Student: A tryptophan near the target's C terminus stands out at this site. The target is a DUF4102 domain-containing protein from Gammaproteobacteria: MPLTDTAVRQAKPEDKGYSLSDSAGLSLFVATNGTKAWHFRFKWQEQQPRISLGIYPDISLKDARTRRNQARTITFPDASDPVAEQVQLWD

The starting minibinder is: QNLSSAEASLADLVRSIVLSIAAVAEGDGEPDVARRLREAADADRYDEARELILRYVRDNPNSPRLRRVVRRMYRRIGRFARAQ

Predicted complex (target, then binder):
């Protein structure tokens, strides 16, 4: 399920860092010290790199989703996209 | 936005790449595609920019300039992610 502002605000630190998934590669990482960092994961050359999109609350859920959409512009193709097969052939 | 290097921030990297693809479209004789990409980048409409790029790449399998800029895009994204 996608995140809500309430879920983001109310997430509590735990004994180990953990992530809450939103959608389309966006997640909130909650560190043991309570820092809440936005991460975006995408597929790239058989790896899954991670980009940091900023720290909550300086970067809101809405802002994080905007930055996720920015990153998605240039991290295509995904597996379902015909561009993925075409770019493979260009290799 | 007050950064001096386009590669220093995600927004600057994305804008730079979208504008590079727009320039390729202009050179390929697709000025409407180029215009729409520039407008989408200027208006921060990245979902629209993404759809335009995907369609343009799919419809132009034989553009050597488009191939080059897309391959460069992958390298730049990888470097940006590793610098995080």
């Amino acid at each position: 399920m996608p995140l809500t502002d309430t879920a983001v605000r109310q997430a509590k630190p735990e004994d180990k860092g953990y992530s809450l998934s939103d959608s389309a590669g966006l997640s909130l990482f909650v560190a043991t010290n309570g820092t809440k960092a936005w991460h975006f994961r995408f597929k790239w050359q058989e790896q899954q790199p991670r980009i940091s999109l900023g720290i909550y609350p300086d970067i809101s859920l809405k802002d994080a989703r905007t930055r996720r959409n920015q990153a998605r512009t240039i991290t295509f193709p995904d597996a379902s996209d015909p561009v993925a097969e075409q770019v493979q052939l260009w290799d | 936005q007050n950064l001096s290097s386009a590669e220093a921030s995600l927004a600057d990297l994305v804008r730079s790449i979208v504008l590079s693809i727009a320039a390729v479209a202009e050179g390929d004789g697709e000025p409407d595609v180029a215009r729409r990409l520039r407008e989408a980048a200027d208006a921060d409409r990245y979902d629209e920019a993404r759809e335009l790029i995907l369609r343009y790449v799919r419809d132009n399998p034989n553009s050597p300039r488009l191939r080059r800029v897309v391959r460069r895009m992958y390298r730049r994204i990888g470097r940006f992610a590793r610098a995080q």

How do they meet?

Tutor: The structures and outcomes here are computed, so any effect on binding, however reasonable, remains an unmeasured prediction. Binder helix 1 lies against target Gln70 to Ile74, helix 3 covers target Phe76 and Val83, and helix 4 runs from that tryptophan, Trp90, past target Trp44 to Ile51. Each step alters the template, the best binder so far.

Student: What comes of Ile53 to Leu, Leu54 to Lys and Ile77 to Val?

Tutor: They rank about level, so the template stays. Leu53 still touches target Phe76, Val77 keeps target Phe42 and Ile74, and Lys54 adds a salt bridge to target Asp81. Binder Gln84, however, loses a hydrogen bond.

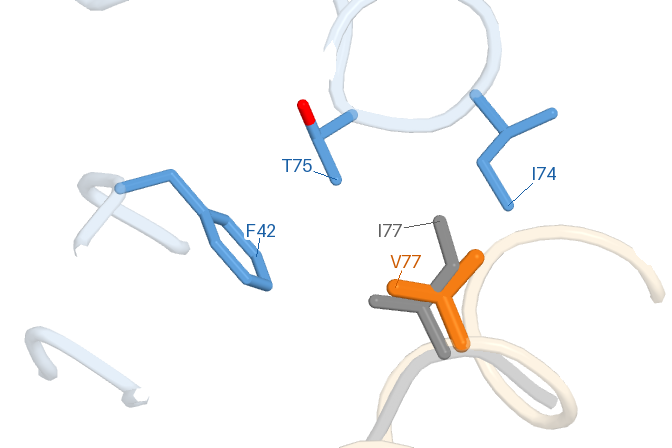
Ile77 to Val, with the old side chain gray, the new one orange, and target Phe42, Ile74 and Thr75 blue. Each close-up shows one of several predicted models, with close polar atoms joined by dashes; the text follows the consensus of the predictions, so the two can differ.

Student: And Tyr74 to Met, in helix 4?

Tutor: It is predicted to be tolerated, without gain, and is not kept. Methionine gives up tyrosine's hydrogen bonds but still rests against target Trp44 and Val87, suggesting that nonpolar contact matters more here.

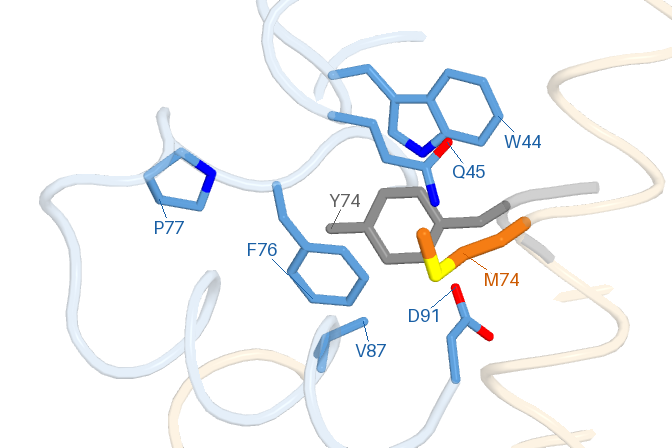
Tyr74 to Met near target Trp44, Gln45, Phe76 and Val87.

Student: Asn60 to Tyr, Leu66 to Ile and Ile77 to Thr?

Tutor: That step ranks lower. The template's Leu66 meets target Trp90, and its Ile77 meets target Phe42 and Ile74. Polar threonine may suit that greasy patch poorly, but the variant cannot be placed reliably.

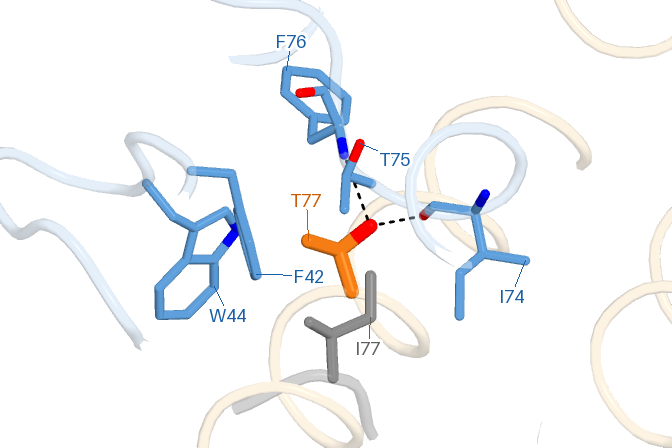
Ile77 to Thr among target Phe42, Trp44 and Ile74.

Student: What about Gly78 to Met?

Tutor: It comes out ahead in the prediction and becomes the template. Glycine hardly reaches target Trp44, whereas methionine lies against both Trp44 and Pro49. The side chain probably fills vacant space, and may also steady helix 4, since glycine favors helices poorly.

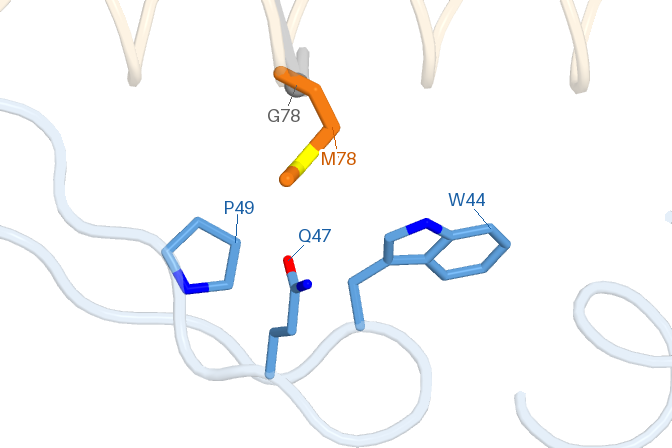
Gly78 to Met beside target Trp44, Gln47 and Pro49.

Student: Arg58 to Asn with Ala81 to Leu?

Tutor: The pair is far inferior by the score. In the template, Arg58 leans on target Val83, and Ala81 grazes target Pro49 to Ile51. With no trustworthy model of the new complex, neither substitution can be singled out.

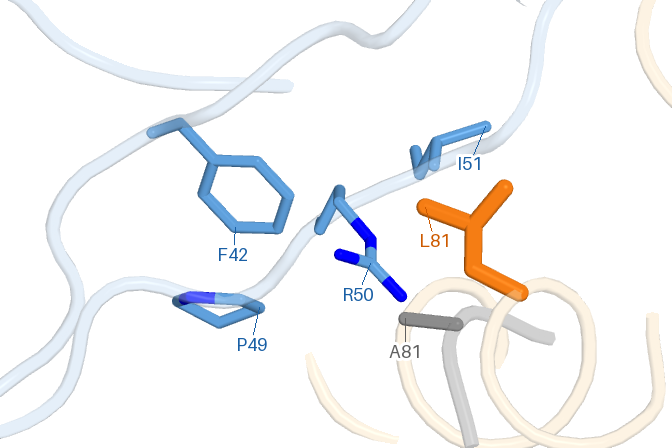
Ala81 to Leu, overlaid on the earlier pose, near target Phe42, Pro49 and Ile51.

Student: How does Ile77 to Val fare alone?

Tutor: It ranks about the same and is not adopted. The shorter side chain still reaches target Phe42 and Ile74, so isoleucine's extra carbon seems dispensable.

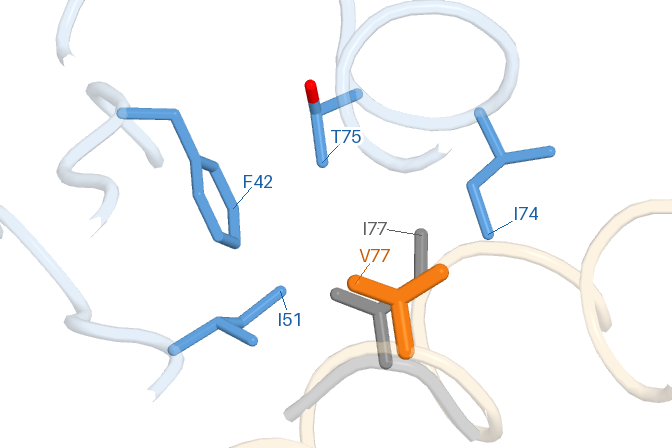
Ile77 to Val with target Phe42, Ile51 and Ile74.

Student: Leu10 to Lys, Val57 to Phe and Arg71 to Thr?

Tutor: These are predicted to be severely damaging. Leu10 and Arg71 only brush the target, but Val57 nestles among target Phe76, Val83 and Trp90. A phenyl ring might crowd that spot, though the variant's placement is too uncertain to tell.

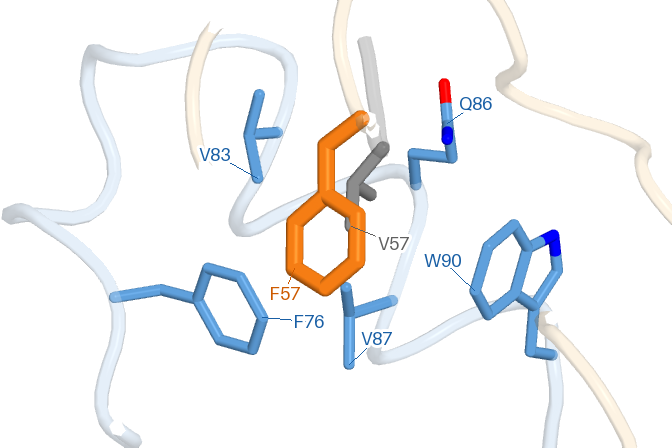
Val57 to Phe, overlaid on the earlier pose, among target Phe76, Val83 and Trp90.

Student: Ser5 to Pro?

Tutor: The ranking is essentially unchanged, and serine stays. Neither residue, early in helix 1, makes lasting contact with the target.

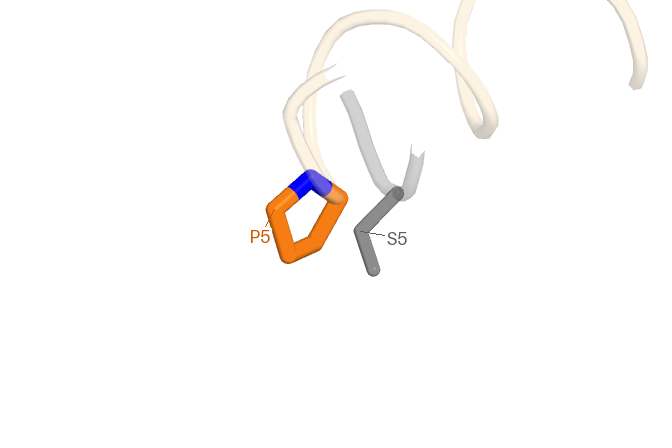
Ser5 to Pro, with no target residue near enough to draw.

Student: Suppose Leu54 to Lys is paired with Tyr74 to Met.

Tutor: The combination ranks higher, and both enter the template. Lys54 keeps leucine's contact with target Phe76 and pairs with target Asp81, as suits a hydrocarbon stem with a charged tip. Met74 retains target Trp44 but leaves Phe76 and Val87. Neither substitution brought a gain in its earlier setting, so context may matter; the contacts do not show how.

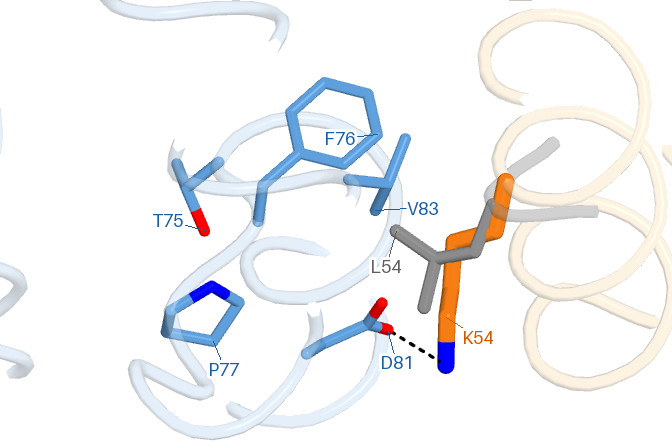
Leu54 to Lys beside target Phe76, Asp81 and Val83.

Student: Then Lys54 to Arg and Met74 to Glu?

Tutor: They come out behind in the prediction. Arg54 preserves the salt bridge but trades target Phe76 for Val83. Glu74 hydrogen bonds to target Trp44, yet brings negative charge near target Asp91. Either the altered packing or repulsion could be responsible.

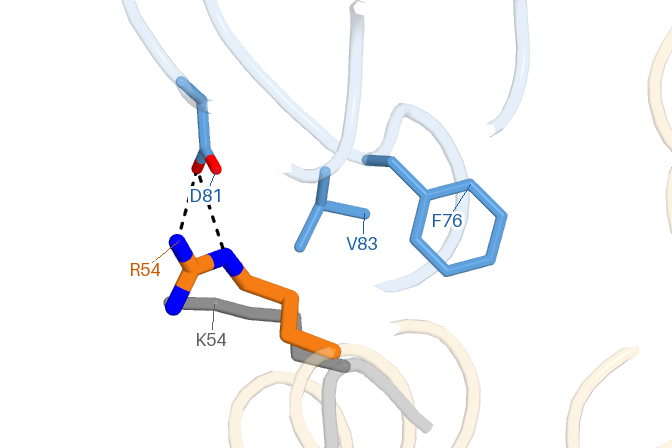
Lys54 to Arg near target Phe76, Asp81 and Val83.

Student: Ala6 to Asn, Leu10 to Gln and Asn60 to Met?

Tutor: This step ranks much lower. Position 6 stays off the interface, and position 60 still only skims target Trp90. Gln10 replaces leucine's light contacts with a hydrogen bond to the backbone of target Arg67. That may not repay stripping water from an amide, but the contacts hardly explain so large a drop.

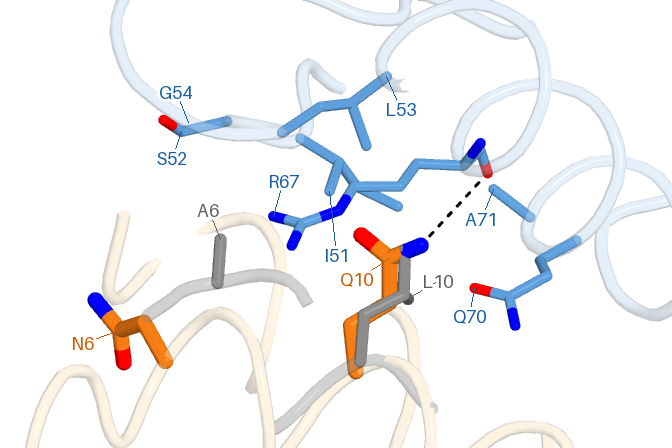
Leu10 to Gln and Ala6 to Asn, with target Leu53, Arg67 and Gln70.

Student: Leu13 to Asn, Val18 to Glu and Arg50 to Pro?

Tutor: They fall far behind in the prediction. Asn13 loses leucine's contact with target Ile74, and Glu18 has no stable partner. Pro50 keeps target Thr73 but forfeits Arg72 and the salt bridge to target Asp78. Proline may also distort helix 3.

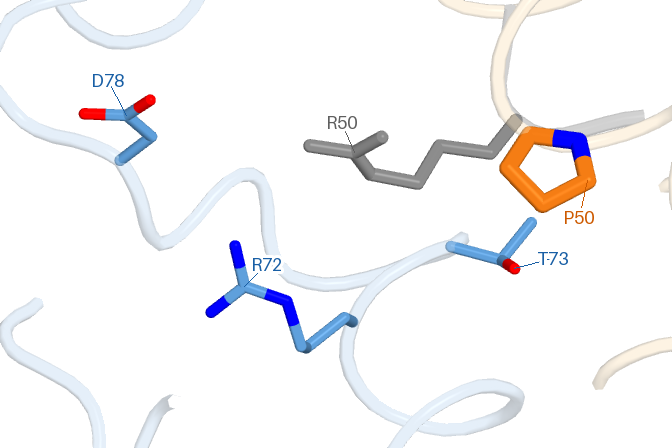
Arg50 to Pro near target Arg72, Thr73 and Asp78.

Student: What of Glu7 to Thr, Leu10 to Gln and Arg58 to His?

Tutor: The result is greatly inferior by the score. Thr7 exchanges a salt bridge to target Arg67 for a hydrogen bond, Gln10 bonds to target Gln70, and His58 largely withdraws from target Val83. Every step placing a polar residue at binder position 10 has fared badly, although always with other substitutions.

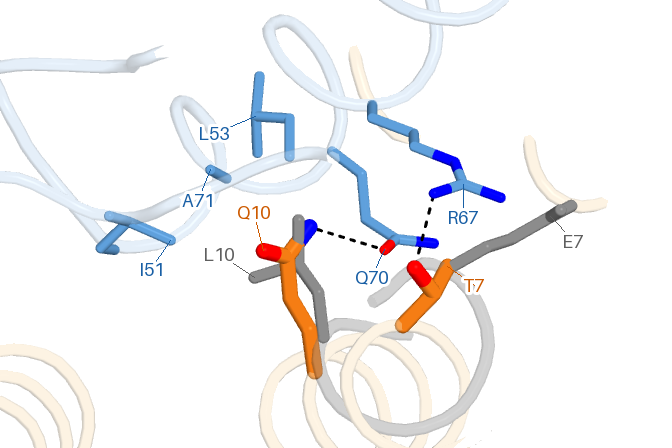
Leu10 to Gln and Glu7 to Thr, with target Leu53, Arg67 and Gln70.

Student: Ala6 to Ser, Arg50 to Tyr and Leu66 to Tyr?

Tutor: Together they are predicted to be damaging. The binder shifts, with Ser6 still out of contact. Tyr50 cannot form the salt bridge to target Asp78, and Tyr66 leaves target Trp90, perhaps because its ring is too bulky for leucine's place.

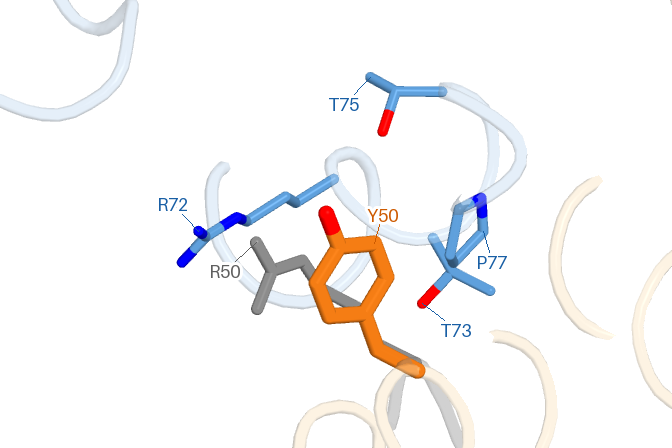
Arg50 to Tyr, with the old binder overlaid on the new pose, near target Arg72, Thr73 and Pro77.

Student: Val14 to Thr, Asp44 to Glu and Ile77 to Val?

Tutor: This set is superior by the score and is carried forward. Thr14, shaped like valine, keeps target Gln70, Thr73 and Ile74. Glu44 sits in a loop off the interface, and Val77 retains only target Ile74. Binder Leu3 newly reaches target Gly54 and Asp58, but the source of the gain is unclear.

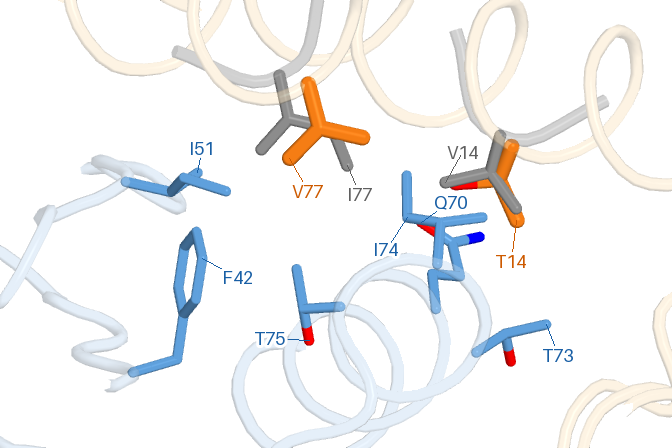
Val14 to Thr and Ile77 to Val, with target Phe42, Gln70, Thr73 and Ile74.

Student: Phe80 to Arg?

Tutor: It ranks lower. Phenylalanine covers target Ile51, while arginine finds no lasting contact, so the cost probably comes from uncovering a hydrophobic side chain.

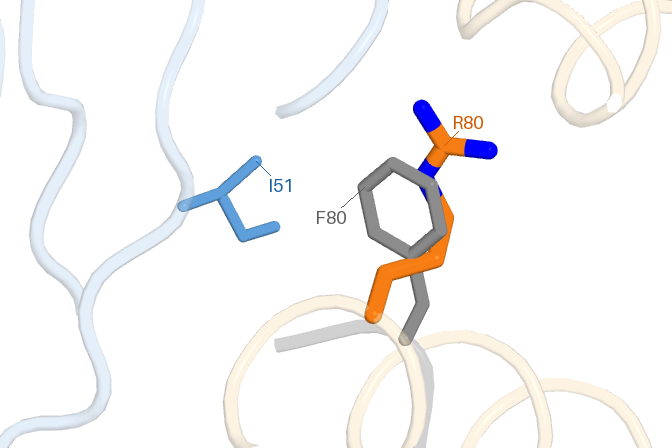
Phe80 to Arg beside target Ile51.

Student: And Gly27 to Ala, Ala49 to Leu and Ala81 to Ile?

Tutor: They are predicted to be advantageous and join the template. Positions 27 and 49 still make little or no target contact. Ile81 settles against target Phe42 and Ile51, a patch alanine scarcely reaches, and binder Tyr46 gains a hydrogen bond to target Gln70. Ile81 plausibly contributes, but leucine there belonged to a much poorer variant, so hydrophobic bulk is no guarantee.

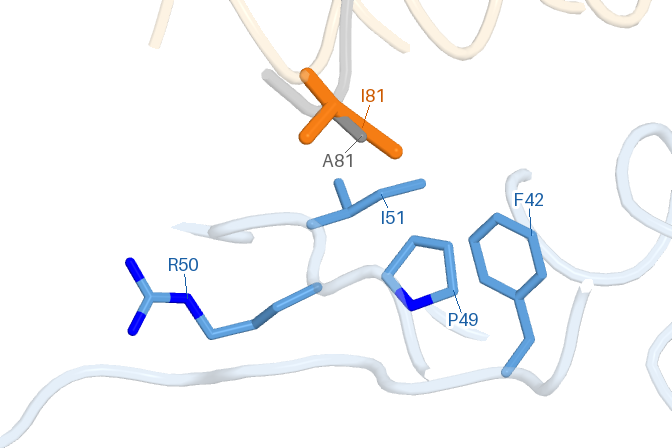
Ala81 to Ile among target Phe42, Pro49 and Ile51.

Student: Which design is best overall?

Tutor: This template, which ranks far above the start and has a confidently predicted interface: QNLSSAEASLADLTRSIVLSIAAVAEADGEPDVARRLREAADAERYDELRELIKRYVRDNPNSPRLRRVVRRMMRRVMRFIRAQ

It carries Thr14, Ala27, Glu44, Leu49, Lys54, Met74, Val77, Met78 and Ile81.

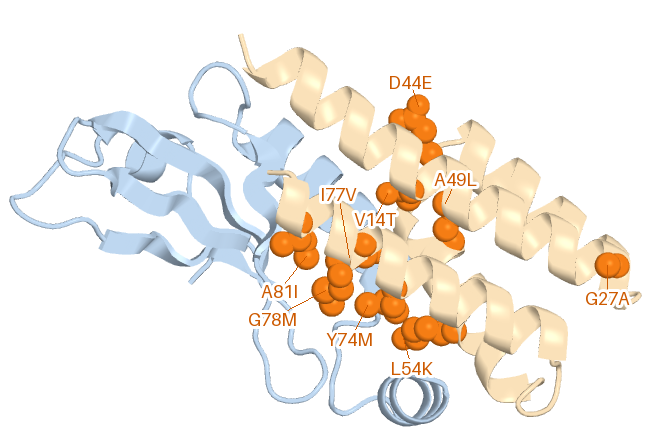
The final complex, with the target pale blue, the binder pale orange, and side chains differing from the start as orange spheres.

Student: So what does this target want from a binder?

Tutor: The predictions favor a broad, closely fitted nonpolar face. Binder Leu13, Ile17, Met73 and Val77 cover target Ile74, while binder Val57, Leu66 and Val70 gather around target Trp90. Methionines at binder positions 74 and 78 suit target Trp44, with Met78 the only gain traced to a single substitution. Near target Ile51, the predictions favor binder Phe80 and, less certainly, Ile81. Polar groups appear to fit where they have partners, as binder Lys54 does in target Asp81 and binder Tyr46 in target Gln70.

On the binder, the predictions disfavor arginine at 80. From combined steps, and so more tentatively, they also disfavor polar residues at 10 and 13, aromatic rings at 57 and 66, an acid at 74, proline at 50, and shorter replacements for Arg58.